Substitutions in a Minibinder Directed at the Acetylase RimI

The target was the ribosomal protein S18 acetylase RimI from Alphaproteobacteria.

Target sequence: MLIRRARPDEAAEICDVLRRSIAELCGADHHDDPAILQRWLDNKTPAVVGGWIAHPDNFVLVAVEEETVLAVGIVRHDGEITCNYVSPDARFRGVSKAMLAQLEATARDHGNDVCNLISTETAHRLYLSAGYEDCGVPQGKFGTTSSFPMLKRLTGEAHTS

Starting minibinder sequence: SLSPYSDEGLEALAKELEKKMTPREIKMFREIRRNMKEHGPSNKEIHEFLMEIKKNIEKGDDGYKVLKQYVTPI

Modelled complex:
């Protein structure tokens, strides 16, 4: 498994991973409610993903194995992690944790000493175990139950919290 | 008529869409188009972007909020 920058021609495959991950793995957030799911997926199109890849303030990473995209992660130049989704076919292999570590390393290499994100309920335990702390008022997006603002200080050596 | 995937066809469609935008929206729209052209997807994918923008304008969606989705993942 390799984690690297996304290529522009991967936008459609990345979009598929995003949409499948949301629909199949985030049931705690959308409760299989078609209206919530539709609102969440409505702006996940190949063109939107292509825009993210093209924008200089986004570091769009993919985890790949044998030419297959297993996960997508995005960190902005200012240390905000905006995306970390794993393919339903690549669950329980540590891919999300490996992606998160690479996103944090990317943020640190570009001068950030803090990463922040807004976690789904589905991913909240992952971020807690990775040393993120809740910060601020939970807020739902797309009609989901809640989203958890979180942050992690990256200062010092790579193994600090 | 112009091929929808030619540079000239994309420019013509973009100019028609700008007629329905505020100055703030036009600025962001042009930045997105420039980034896509320089660093990103094919002309086919740029056409898909323009058609998505057209659809949202016709629905009456908030143009600035729609355009921001192509820059900031949400």
């Amino acid at each position: 498994m390799l984690i690297r920058r996304a290529r522009p021609d991967e936008a459609a495959e990345i979009c598929d991973v995003l949409r499948r991950s949301i629909a199949e793995l985030c049931g705690a957030d959308h409760h299989d409610d078609p209206a919530i799911l539709q609102r969440w997926l409505d702006n996940k199109t190949p063109a939107v993903v292509g825009g993210w890849i093209a924008h200089p303030d986004n570091f769009v990473l993919v985890a790949v194995e044998e030419e297959t995209v297993l996960a997508v992660g995005i960190v902005r130049h200012d240390g905000e992690i905006t995306c970390n989704y794993v393919s339903p076919d690549a669950r329980f292999r540590g891919v999300s944790k490996a992606m998160l570590a690479q996103l944090e390393a990317t943020a640190r290499d570009h001068g950030n000493d803090v990463c922040n994100l807004i976690s789904t309920e589905t991913a909240h335990r992952l971020y807690l175990s990775a040393g993120y702390e809740d910060c601020g008022v939970p807020q739902g997006k797309f009609g989901t139950t809640s989203s958890f603002p979180m942050l992690k200080r990256l200062t010092g050596e790579a193994h600090t919290s | 008529s112009l091929s929808p995937y030619s540079d000239e066809g994309l420019e013509a469609l973009a100019k028609e869409l700008e007629k329905k935008m505020t100055p703030r929206e036009i600025k962001m729209f042009r930045e997105i188009r420039r980034n896509m052209k320089e660093h990103g997807p094919s002309n086919k994918e740029i056409h898909e972007f323009l058609m998505e923008i057209k659809k949202n304008i016709e629905k009456g969606d908030d143009g600035y909020k729609v355009l921001k989705q192509y820059v900031t993942p949400i």

All structures and binding outcomes described here came from prediction rather than measurement.

1. The binder bearing E to V at position 48 and E to I at position 52 was predicted to engage the target less tightly than the starting template. Binder E52 had hydrogen-bonded to target T45, while E48 had only grazed target P46 and A47. The mutant could not be placed reliably. Isoleucine cannot form that side-chain bond, although neither substitution was tested alone.

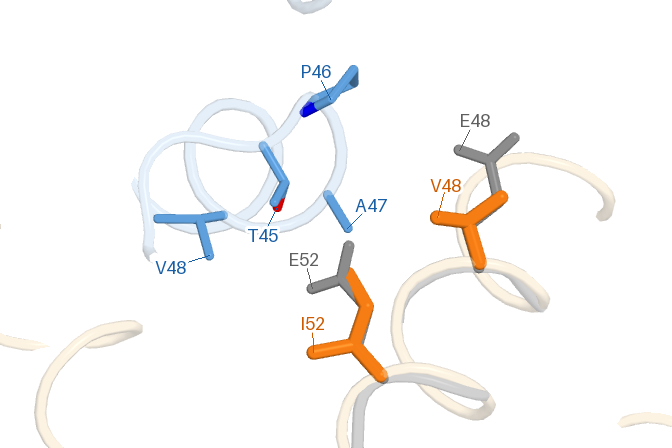
E to V at position 48 and E to I at position 52, overlaid on the template's pose, with old side chains gray, new ones orange and target T45, P46, A47 and V48 blue. Each close-up shows one of several predicted models, with close polar atoms joined by dashes; the text follows the consensus of the predictions, so the two can differ.

2. M to V at position 36 with Y to A at position 70 was computed to be highly unfavorable. Binder Y70 had rested against target A47 and V48, whereas M36 made only marginal contact. No dependable pose emerged. Removal of the aromatic ring from this nonpolar patch was a plausible, though unisolated, cause.

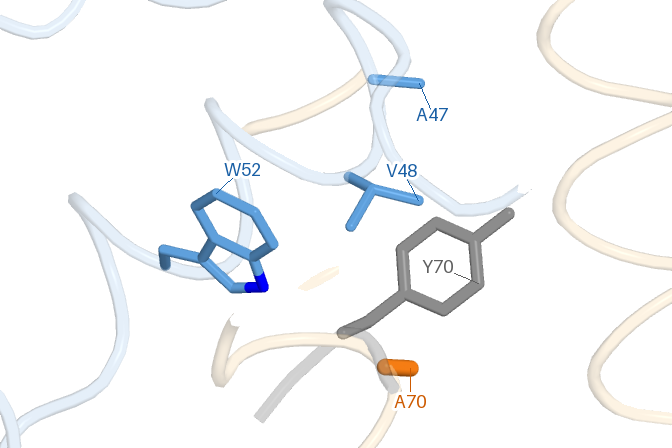
Y to A at position 70, with target A47, V48 and W52.

3. For the mutant with Q to V at position 69 and I to V at position 74, modelled binding was weaker than the template's. Binder Q69 had lain against target N43, and positions 69 and 74 had made backbone hydrogen bonds with target W52 and K44, respectively. The mutant's placement was too uncertain to show which contacts suffered.

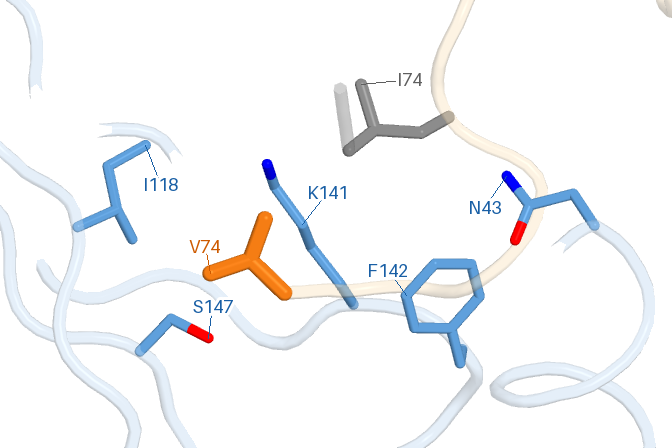
I to V at position 74, overlaid on the template's pose, with target N43, K141 and F142.

4. Where P to I was introduced at position 41, predicted affinity climbed sharply. The proline in this binder loop had only brushed target P8 and G50, but isoleucine packed against both. Its branched hydrocarbon side chain probably reached surface left open by the glycine. This mutant became the template.

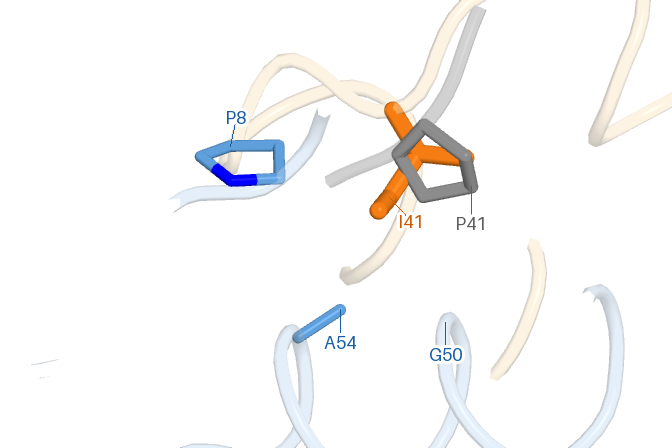
P to I at position 41, with target P8, G50 and A54.

5. The mutant combining H to A at position 39 with G to I at position 63 was assessed, and the predicted effect was strongly detrimental. In the new template, binder H39 on helix 2 hydrogen-bonded to the backbone of target A54. Alanine kept the packing there but lost the bond. Position 63 had no consistent target contact with either residue.

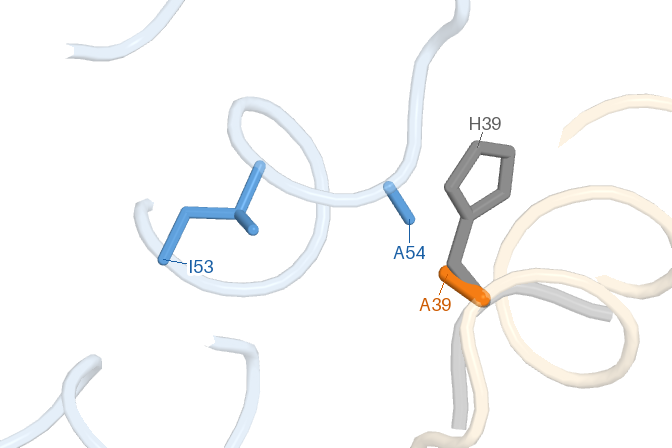
H to A at position 39, with target I53 and A54.

6. The binder bearing only H to A at position 39 was predicted to engage the target far less tightly than the template. The bond to target A54 again disappeared, and a new contact between binder I74 and target F142 did not compensate. This substitution alone therefore sufficed for a large loss in this template, probably through the missing hydrogen bond.

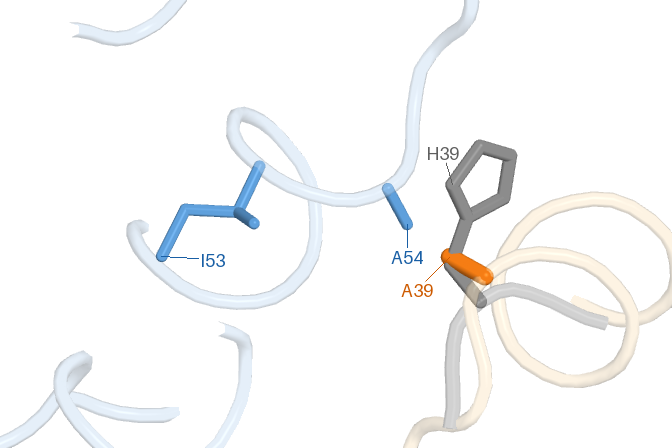
The single substitution H to A at position 39, beside target I53 and A54.

7. Y to E at position 70 was computed to be very unfavorable. On helix 4, binder Y70 had covered target A47 and V48 and shared a backbone-to-backbone hydrogen bond with target W52. The mutant had no reliable pose, but a charged carboxylate would be expected to suit those nonpolar side chains poorly.

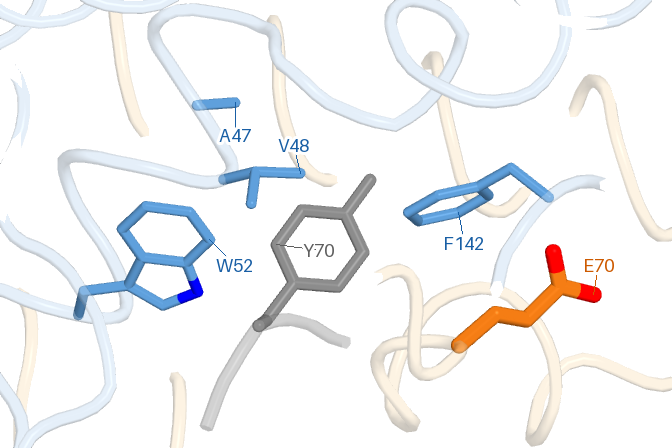
Y to E at position 70, overlaid on the template's pose, with target A47, V48, W52 and F142.

8. With E to I at position 48 and Y to F at position 70, modelled binding was much weaker than the template's. Phenylalanine retained the tyrosine's contacts, binder position 48 still skimmed target A47, and binder I74 gained target F142. The contacts did not explain the loss, which could have arisen from either substitution.

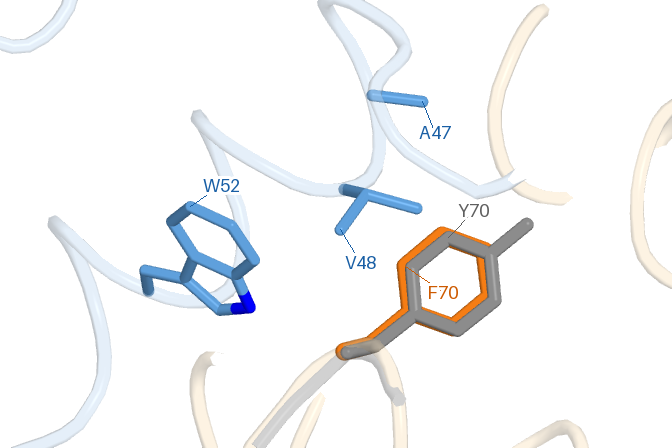
Y to F at position 70, with target A47, V48 and W52.

9. Where E to I at position 45 accompanied Y to M at position 70, predicted affinity fell steeply. Position 45 remained peripheral, while methionine kept target V48 but lost A47 and the bond to W52. Binder Q69 also lost target N43 and W52, and binder P73 lost target T82, although binder I74 gained target F142. A flexible chain may have supported this segment less well than a ring.

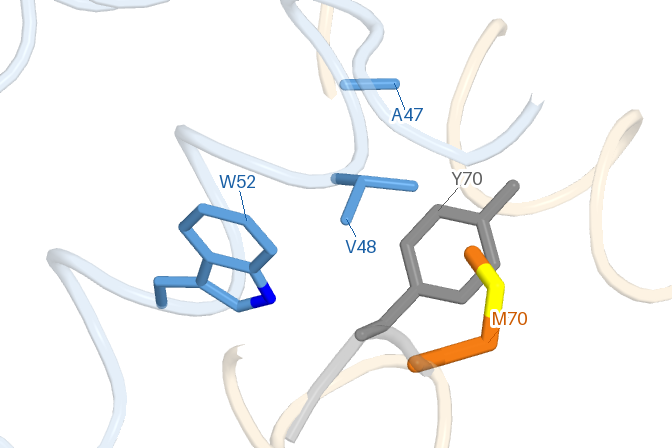
Y to M at position 70, with target A47, V48 and W52.

10. For E to A at position 52 with I to G at position 74, the computed verdict was detrimental. Alanine gave up the hydrogen bond and packing with target T45. The terminal glycine lost the backbone bond to target K44 and made only glancing contacts, perhaps because it was more mobile. Either loss could have contributed.

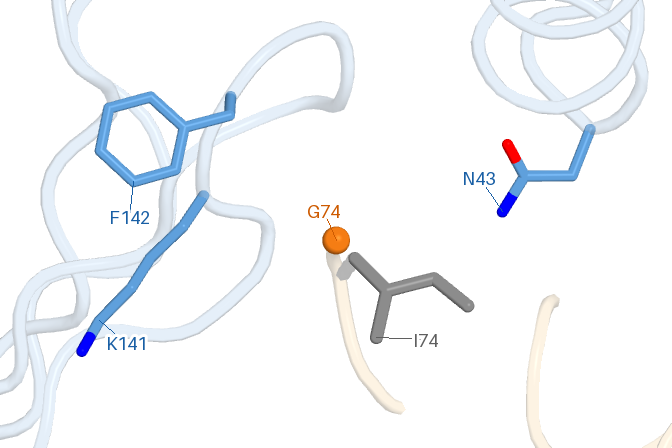
I to G at position 74, with target N43, K141 and F142.

11. The binder bearing E to V at position 45 and Q to L at position 69 was predicted to engage the target more tightly than the template. Valine on helix 3 settled against target A47, which glutamate had scarcely reached, plausibly giving a better nonpolar match. Leucine preserved the contacts with target N43 and W52, and binder I74 gained target F142. Their contributions were not separated, and both substitutions passed into the new template.

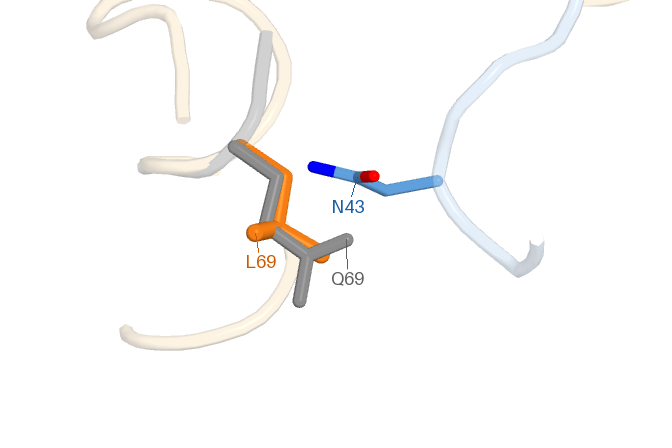
Q to L at position 69, with target N43.

12. I to F at position 41 with V to L at position 45 was computed to be highly unfavorable. Position 41 left target P8 and G50 for D42, N43 and F142, and position 45 left target A47 for R39 and D42. Binder P73 also lost target T82. The shifted pose suggested that one or both larger side chains fitted the original site poorly.

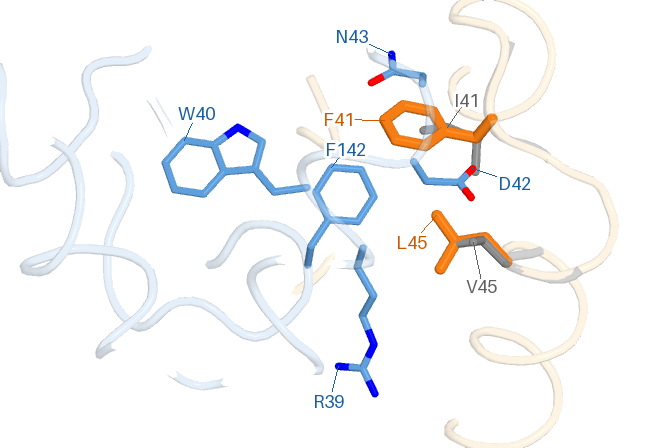
I to F at position 41 and V to L at position 45, with the template overlaid on the new pose near target R39, D42, N43 and F142.

13. When H to A at position 39 was made in the current template, modelled binding was on par with that template's. Both residues lay against target A54, and here the histidine had no hydrogen bond to lose. This difference may explain why the same substitution had been costly earlier.

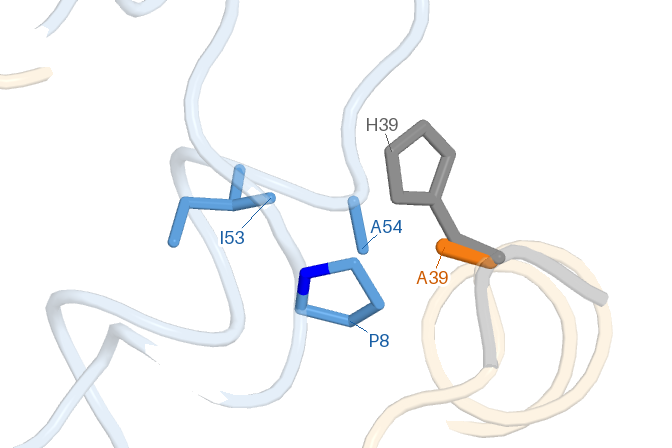
H to A at position 39, with target P8, I53 and A54.

14. Where V to W was introduced at position 45, predicted affinity dropped sharply. Tryptophan contacted target A12 and P46 instead of A47, and binder Y70 lost its backbone bond to target W52. The bulky indole apparently disturbed the fit beyond its immediate neighbors.

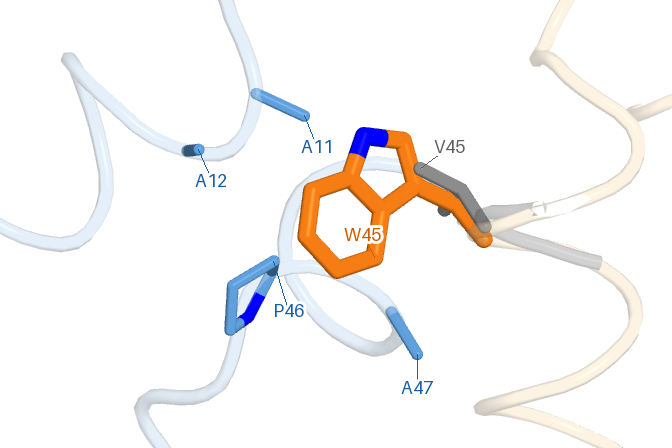
V to W at position 45, with target A11, A12, P46 and A47.

15. The mutant with V to E at position 45 and E to D at position 48 was assessed, and the predicted effect was severely detrimental. Binder V45 had sat against target A47, while E48 lay at the fringe of target P46 and A47. No trustworthy pose was obtained. Restoring a charge at position 45 probably sacrificed nonpolar packing, although the aspartate may also have mattered.

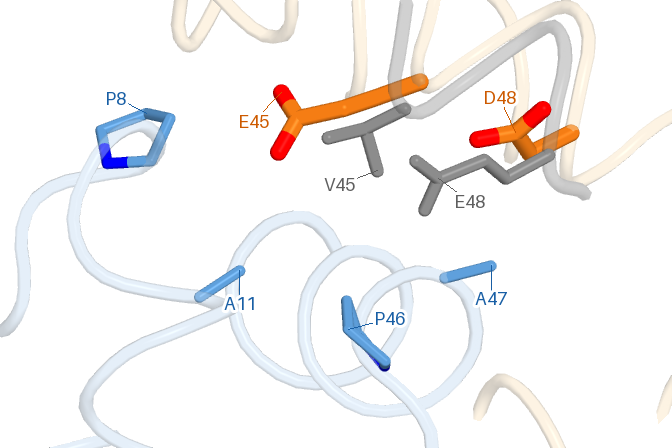
V to E at position 45 and E to D at position 48, overlaid on the template's pose, with target P8, A11, P46 and A47.

16. The binder bearing E to W at position 52 and Y to W at position 70 was predicted to engage the target far less tightly than the template. The substitutions replaced both the hydrogen-bonding partner of target T45 and the ring covering target A47 and V48. Crowding was a possible cause, but the mutant's position was too uncertain to establish it.

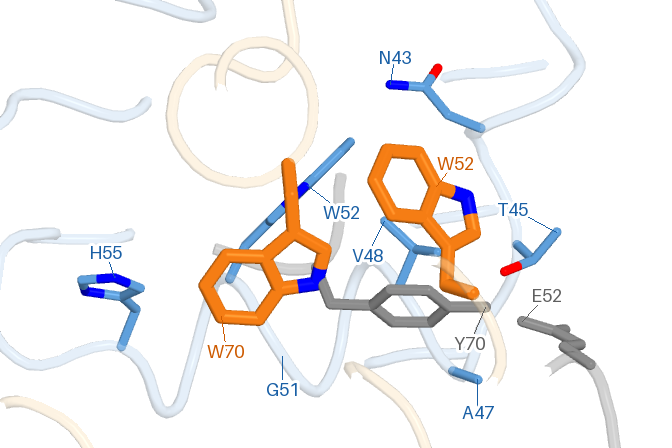
E to W at position 52 and Y to W at position 70, overlaid on the template's pose, with target T45, A47, V48 and W52.

The best design was mutant 11, which carried P to I at position 41, E to V at position 45 and Q to L at position 69. It was predicted to bind far better than the starting design, through a confidently modelled interface.

Final sequence: SLSPYSDEGLEALAKELEKKMTPREIKMFREIRRNMKEHGISNKVIHEFLMEIKKNIEKGDDGYKVLKLYVTPI

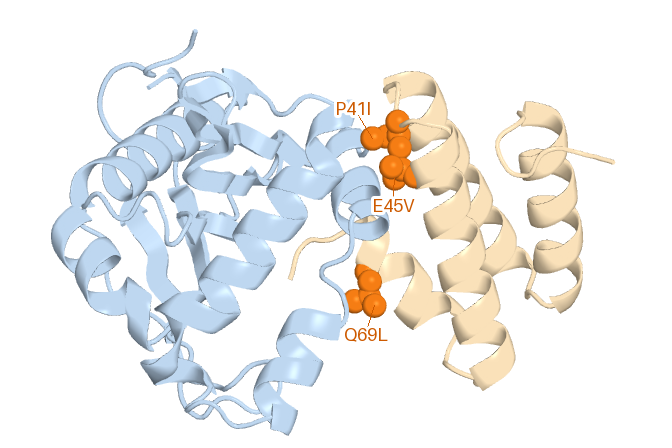
The final complex, with the target pale blue, the binder pale orange and the substituted binder side chains I41, V45 and L69 as orange spheres.

Overall, the predictions favored compact, branched hydrophobic residues at two binder positions: I41 against target P8 and G50, the only gain traced to a single substitution, and V45 against target A47, which arrived together with L69 against target N43. They also favored keeping binder Y70 over target A47 and V48, and E52 as a hydrogen-bonding partner for target T45. Binder residues 69 to 74 supplied further packing and backbone hydrogen bonds to target K44, W52, N58 and R76, while binder H39 appeared to matter only when bonded to target A54. The predictions disfavored tryptophan at position 45, joint enlargement of positions 41 and 45, and every mutant that replaced binder Y70. Mutants altering binder E48, E52 or I74, or returning a charge to position 45, also fared worse, though each carried a second substitution.